A serine, the amino acid that gives this enzyme class its name, lies in the site where a 74-residue minibinder meets its target, a Streptomyces serine hydrolase. All structures and binding outcomes here are computed, not measured.

Target sequence: MRRIPTCVLTDAAPPRASDGHAPDRFVQIGSLTKALTGTLLARMAEAGVVAPDDPVDRWLPAPPGTGITLLHLARHTSGLPRLPPGLGRRDPYATFGHAELERLVRDLDTVTVRPPGDEEYSNLGYAVLGAALAAAGGASYEDLLEEYVLRPAGVTEVTVRPAPARRLTAPGLLPGTRRRPWTMDGAILPAGGLWATPRAVAALVVALLVERRLGEPGPGWQSAGPLSWHNGATRDASVFAGAMTDGRWAVVHRLNGRPDDTDRAGIALLRRA

Starting binder: MIKFDRLTDEDLELLFEIRAVYSRTGDEELVIERMAREFGDSFSREEIEEMYEYLRRSGFLNYKYDPEYDRYLI

A model of the two together, with the target as the first chain:
């Protein structure tokens, strides 16, 4: 029998955790990372380091003439495929390193599946975006994220590689066992590789979506009417993070279970009674 | 007619339920029929079809049939 450790934070109640989850342990947040990478783009653009309309070939050794901009990458309108090629089975992103990304970038005109314009969600697109921002900023993605996003928002407990003792991973099938998390600190990092505590995710939602300490939510956040949000998943983790324009917000993180049930739980918590 | 510039809490529930059922089935007709049964007191069939088409055009409908493929989601 598989347990589903769950952590819930909202504007209306203290944090709740069940089945061994905790608000102060680092968990994988998957594609919620994209909300931070898109915020990084917006912050670096405000600082004049990049322009959102910069072509990708300004910052990376891509062929000229693809028409792909940094903003296209953030908005999922670049025409790049959803996934990097050649993903492994057990640890699929472990083989997607910076050398592999560099190779794809050099052939970016052949990697695209359509011209920029139409929306199609792309993990590869965010890997390219993060690499372009690192090149433009002259520093690692994680250092830029700290400088431009996390420190100005006043948020800690978001990192690429938390200390092992601080990590929380899904319970395995056999009693006392834990499932090994995906290795996501390579080229996929800007698309989904961050770890955060649930309380840090809540702090990000408050800082970025409710209080708007860094201005309007960046292009990585999804919009649906009054809702700004993003979800995320890895093999064994899922998260929903979102806020309404009236200040209601919710964060749900689950280990094991289905990601769509995590989204449902988040939306249910945002409902007015 | 759904007001996409000011979605209500009920609209958001429909939106996320369509996404959830589609992610498991990949079947537009099944999604529409199920939403008509579950949300029929709040939404007409036409409104359900409007929300479905909005999600389809916006790129928010994802279907993963292969259980092994779920390992690649982020």
């Amino acid at each position: 029998m598989r347990r589903i450790p769950t952590c819930v934070l909202t504007d209306a109640a203290p944090p709740r955790a069940s089945d061994g989850h905790a608000p102060d342990r680092f968990v994988q947040i998957g594609s919620l990372t994209k909300a931070l990478t898109g915020t990084l783009l917006a912050r670096m653009a405000e600082a004049g380091v990049v322009a959102p309309d910069d072509p990708v070939d300004r910052w990376l050794p891509a062929p000229p003439g693809t028409g792909i901009t940094l903003l296209h990458l953030a908005r999922h309108t670049s025409g790049l495929p959803r996934l990097p090629p050649g993903l492994g089975r057990r640890d699929p992103y472990a083989t997607f390193g910076h050398a592999e990304l560099e190779r794809l970038v050099r052939d970016l005109d052949t990697v695209t599946v359509r011209p920029p314009g139409d929306e199609e969600y792309s993990n590869l697109g965010y890997a390219v975006l993060g690499a372009a921002l690192a090149a433009a900023g002259g520093a690692s993605y994680e250092d830029l994220l700290e400088e431009y996003v996390l420190r100005p928002a006043g948020v800690t407990e978001v990192t690429v590689r938390p200390a092992p003792a601080r990590r929380l991973t899904a319970p395995g099938l056999l009693p006392g066992t834990r499932r090994r998390p995906w290795t996501m600190d390579g080229a996929i990092l800007p698309a989904g590789g961050l770890w955060a505590t649930p309380r840090a995710v809540a702090a990000l939602v408050v800082a970025l979506l409710v209080e708007r300490r860094l201005g309007e939510p960046g292009p990585g956040w999804q919009s649906a009417g009054p809702l700004s949000w993003h979800n995320g998943a890895t093999r064994d983790a899922s998260v929903f993070a979102g806020a309404m324009t009236d200040g209601r917000w919710a964060v749900v993180h689950r280990l094991n279970g289905r990601p769509d049930d995590t989204d449902r739980a988040g939306i249910a918590l945002l409902r007015r009674a | 007619m759904i007001k996409f510039d000011r979605l209500t809490d009920e609209d958001l529930e429909l939106l996320f339920e369509i996404r959830a059922v589609y992610s498991r089935t990949g079947d537009e007709e099944l999604v529409i029929e199920r939403m008509a049964r579950e949300f029929g007191d709040s939404f007409s069939r036409e409104e359900i079809e409007e929300m479905y088409e909005y999600l389809r055009r916006s790129g928010f409908l994802n279907y993963k049939y292969d259980p092994e493929y779920d390992r690649y989601l982020i």

Initially, the binder's first helix lays F16 against target L227, W229, F240 and I267, while its terminal I74 reaches that serine, S31. Each round alters the baseline, the best design so far.

Would you expect S58N to destabilise the binder–target complex? No, the complex is likely stabilised, and this becomes the baseline. In the binder's third helix, both serine and asparagine only graze target E119, and binder Y69 loses its contact with target L83. The contacts do not explain the gain.

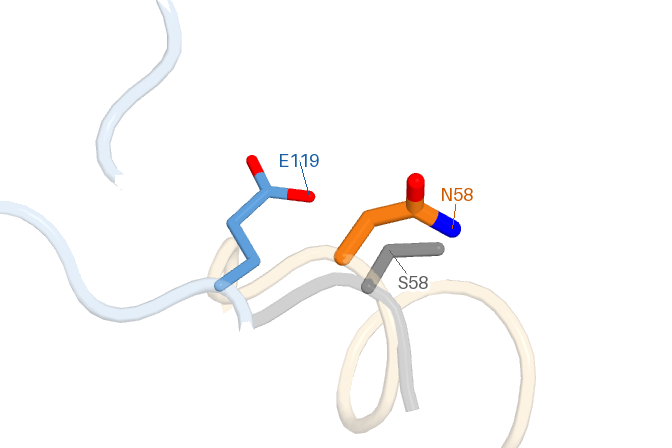
S58N beside target E119, with the old side chain gray, the new one orange and the target blue. These views use one predicted model apiece and draw its polar contacts as dashes; some don't hold up in repeat predictions, and the text doesn't count them.

Do A20N and Y72T together hurt or help binding? They are predicted to hurt greatly, and are discarded. Binder A20, in the first helix, rested against target D260 and R264; Y72, in the second strand, lay against target L83, L87 and P92. The variant cannot be placed reliably, so losing the ring is only a possible cause.

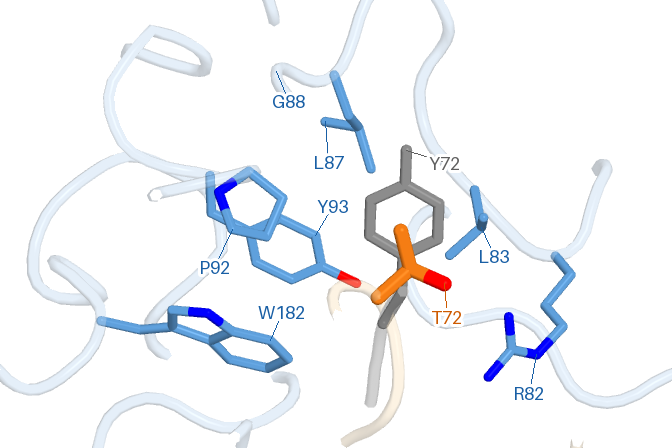
Y72T, with target L83, L87 and P92.

Is the variant with F16M and I74V an improvement over the baseline? No, it is a large predicted step backward. Binder F16 covered the hydrophobic patch around target W229, and I74 met target S31 and A233. Smaller side chains may fill these sites poorly, but the modelled arrangement is too uncertain to tell.

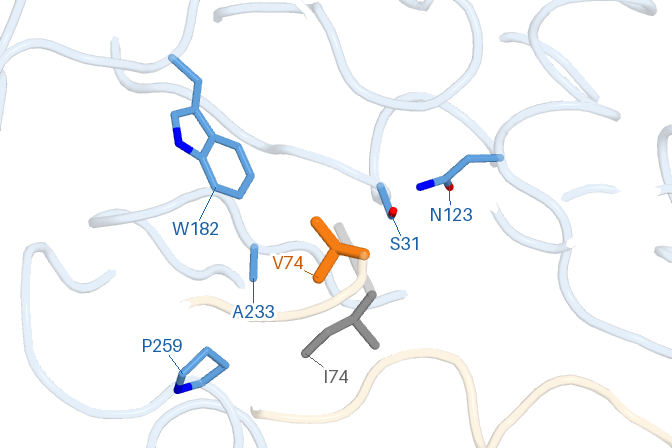
I74V, with target S31, N123 and A233.

Could you tell me whether L7F, V21I and E68D improve affinity? No, predicted affinity drops sharply. In the binder's loops, F7 adds target P226 to leucine's contacts with A224 and G225, while D68 trades a light touch on target L83 for a backbone hydrogen bond to R89. Helix position 21 makes no lasting contact either way. The binder shifts and loses its hydrogen bond to target S31, perhaps outweighing the gains.

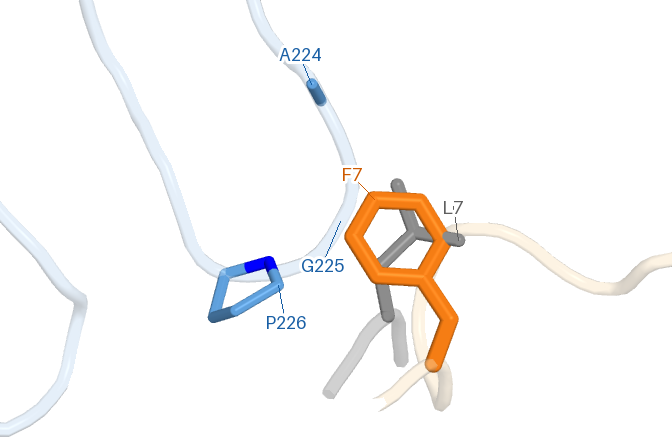
L7F, with target A224, G225 and P226.

Would you expect D9M to destabilise the complex? No, it is likely stabilised, and M9 joins the baseline. This first-helix position gives up a salt bridge to target R248, but now nestles against L270 as well as R271. Methionine's flexible, nonpolar chain plausibly suits the leucine and the arginine's hydrocarbon stem.

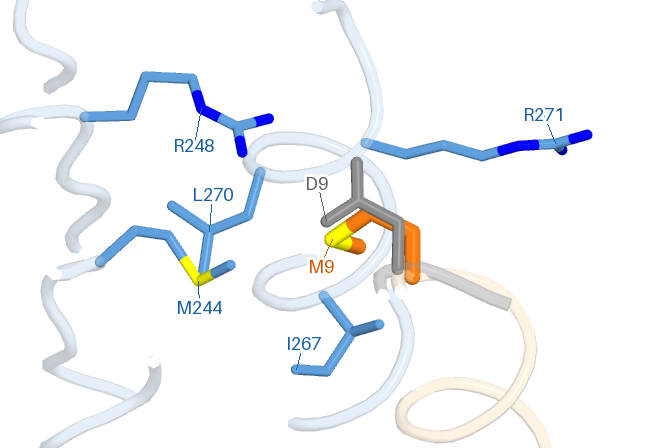
D9M, with target R248, L270 and R271.

Do N62F and L73M hurt or help binding? They hurt, by prediction, so neither stays. Binder loop residue N62 lay against target Y121 and made a backbone hydrogen bond to R82; phenylalanine merely brushes R82. Strand position 73 swaps faint contacts with target R82 and N123 for faint ones with W182 and A233. The lost loop contacts may be the cost.

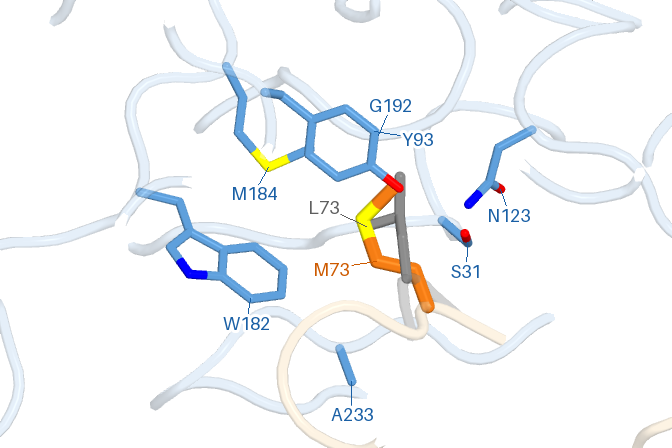
L73M, with target N123, W182 and A233.

Is the variant with L73F and I74F an improvement over the baseline? Yes, a predicted improvement, and both substitutions carry forward. Where leucine hardly engaged, binder F73 presses against target L83, P92, Y93 and W182. Binder F74 keeps target G232 and A233, adds S31, Y121 and N231, and forms backbone hydrogen bonds to R82 and N123. The rings probably fill this partly aromatic site better, though their contributions cannot be separated.

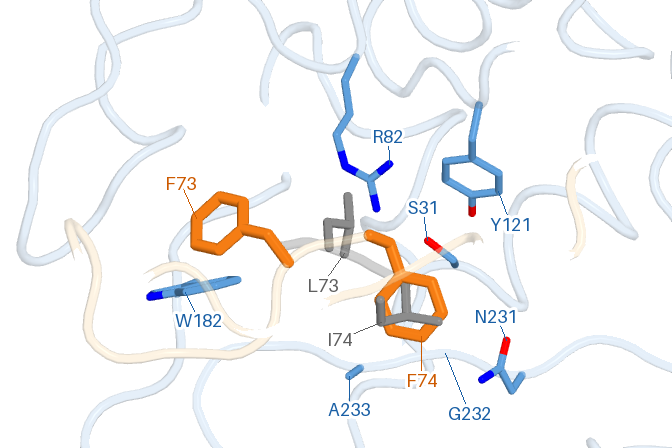
L73F and I74F, with target S31, Y121, W182 and A233.

Can you tell whether R24N, L30K and R57K improve affinity? Yes, predicted affinity improves, and all three enter the baseline. Binder R24, in the first helix, formed salt bridges with target D260 and D261 but sat near R258 and R264. Asparagine hydrogen-bonds to D260, plausibly escaping that repulsion. In the other helices, position 30 still lacks steady contact and 57 still skims target E119. This round isolates none of the three.

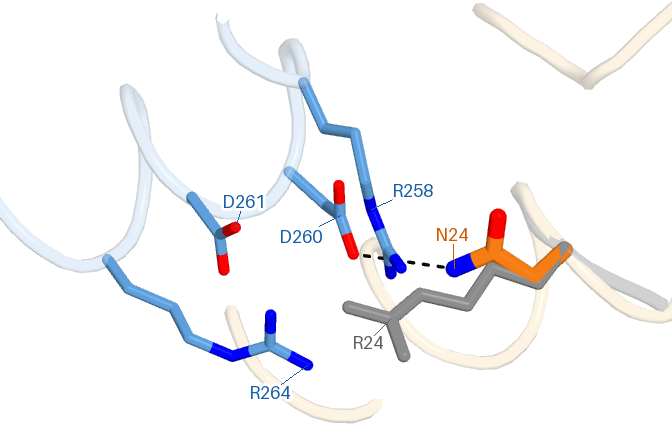
R24N, with target R258, D260, D261 and R264.

Would you expect L61R to destabilise the complex? Yes, it is likely much less stable. This binder loop position goes from grazing target R82 to forming a salt bridge with E120. Elsewhere, binder M9, R19 and Y63 lose contacts with target I267, N231 and D260 respectively, suggesting that the new pairing disturbs the wider fit.

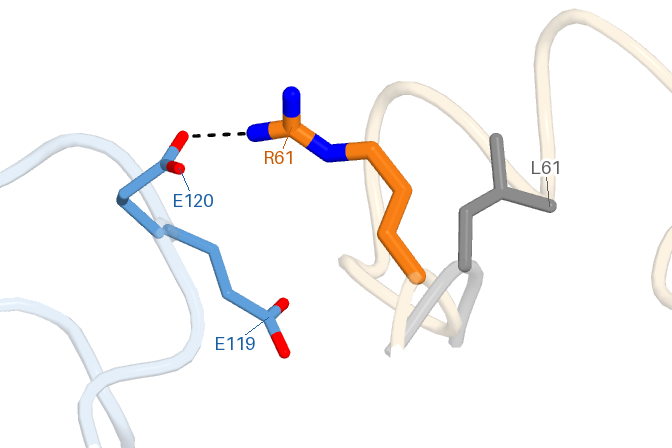
L61R, with target E119 and E120.

Do D5E, E10D and K64R hurt or help binding? They hurt badly in the prediction, despite preserving every charge. First-helix D10 forms a salt bridge with target R271, which glutamate scarcely reached. Loop position 5 remains without steady contact, and strand position 64 loses its slight touch on target R82. The binder's M9 and R19 again lose target I267 and N231, which may contribute.

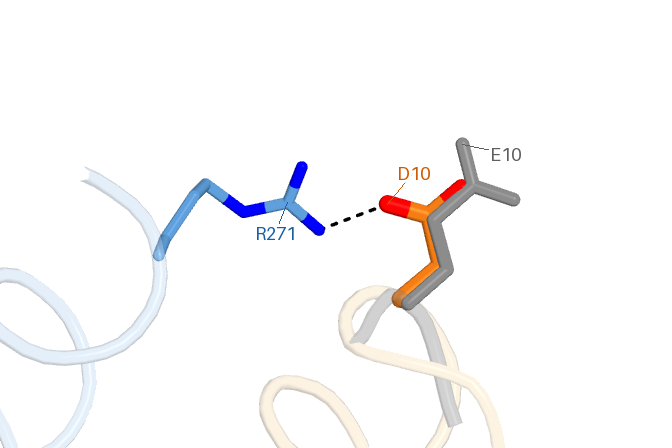
E10D, with target R271.

Is the variant with F16I, R71N and Y72Q an improvement over the baseline? No, it is predicted to be far worse. Binder I16 keeps only target D263, leaving the hydrophobic patch. In the second strand, position 71 loses a salt bridge to target D236 and a hydrogen bond to R235's backbone, while 72 leaves its current partners, target R258 and P259. Both amides make only glancing contacts, and the binder shifts, probably because several anchors go at once.

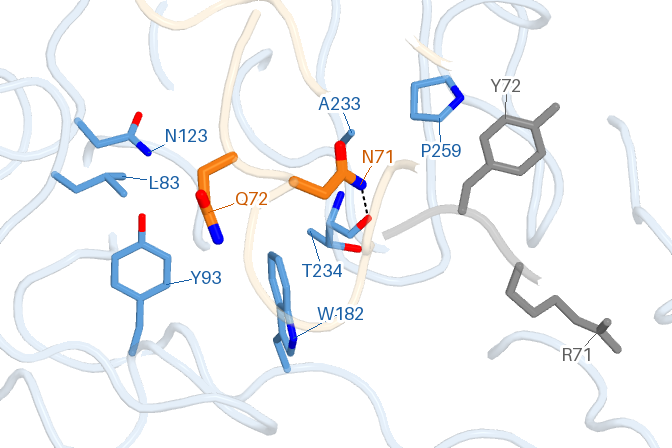
R71N and Y72Q near target L83, N123 and W182, with the old binder laid onto the new pose.

Could you tell me whether E10D, F60D and L61A improve affinity? No, computed affinity falls steeply. Binder D10 again pairs with target R271, and A61 gains a backbone hydrogen bond to target R82. However, binder loop residue F60 lay against target Q222 and W229, and aspartate does not. A small, charged group seems a poor replacement for that ring.

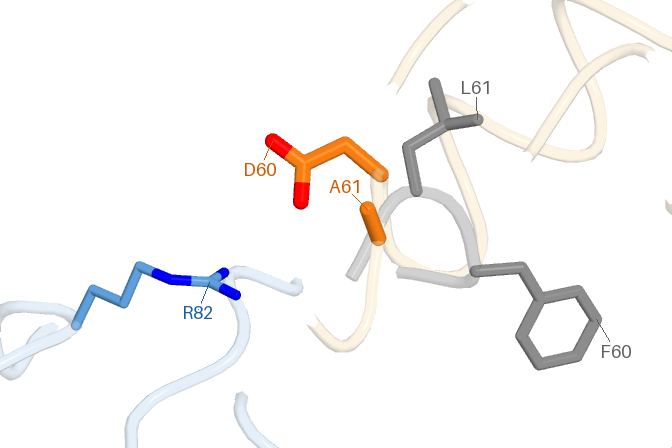
F60D and L61A near target R82, with the old binder laid onto the new pose.

Would you expect M9L, G59T and F60I to destabilise the complex? Yes, it is likely destabilised considerably. Binder L9 retains target M244 and R271 but misses I267 and L270. In the loop, T59 hydrogen-bonds to the backbone of target Y121, replacing glycine's bond to E119, and I60 leaves target Q222 and W229 for H76 and E119. The branched replacements may lack the necessary reach.

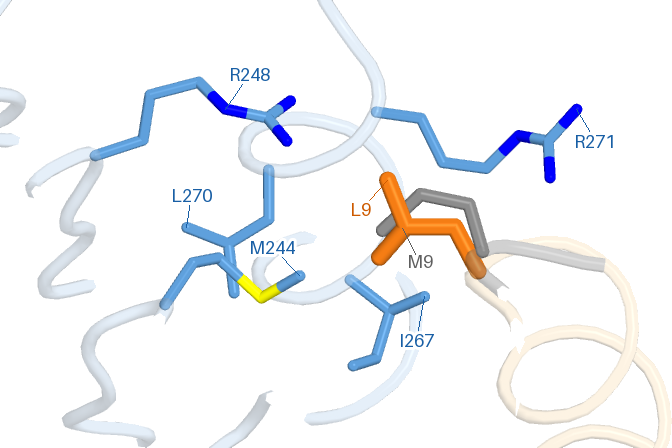
M9L, with target M244, I267, L270 and R271.

Does Y69L hurt or help binding? It is predicted to hurt severely, so the baseline stands. This binder loop tyrosine hydrogen-bonded to the backbone of target G88 and rested on R89 and P92. Leucine keeps only R89, suggesting that the hydroxyl, the ring or both matter.

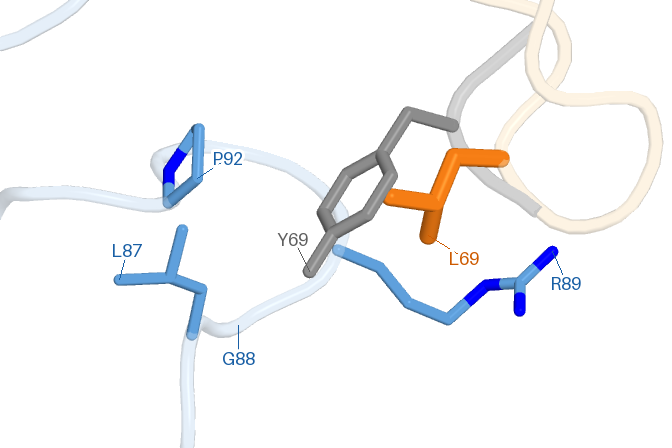
Y69L, with target G88, R89 and P92.

The best design carries S58N, D9M, L73F, I74F, R24N, L30K and R57K. It is predicted to bind far better than the start, with a confidently modelled interface.

Final binder: MIKFDRLTMEDLELLFEIRAVYSNTGDEEKVIERMAREFGDSFSREEIEEMYEYLRKNGFLNYKYDPEYDRYFF

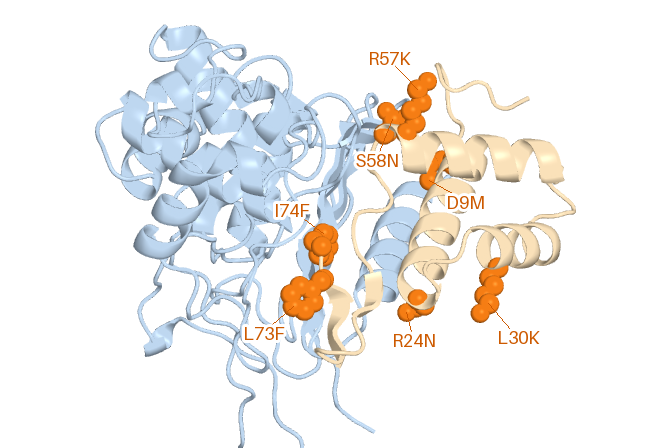
The final complex, with the target pale blue, the binder pale orange and changed side chains as orange spheres.

Against this target, the predictions favor a first helix with a long nonpolar side chain at 9, reaching target L270, and an aromatic one at 16, covering the patch around target W229. Binder E13, E17 and R19 supply salt bridges to target R271, R264 and D263, while a neutral hydrogen bonder at 24 appears to suit the mixed charges nearby.

Further along the binder, they favor phenylalanine at 60, asparagine at 58 and 62, tyrosine at 69 and 72, arginine at 71, and rings at 73 and 74 near target W182 and S31. Of these preferences, only those at 9, 58 and 69 rest on single substitutions. The predictions argue against shrinking the aromatic anchors, placing arginine at 61, or gaining a salt bridge at the expense of the surrounding fit.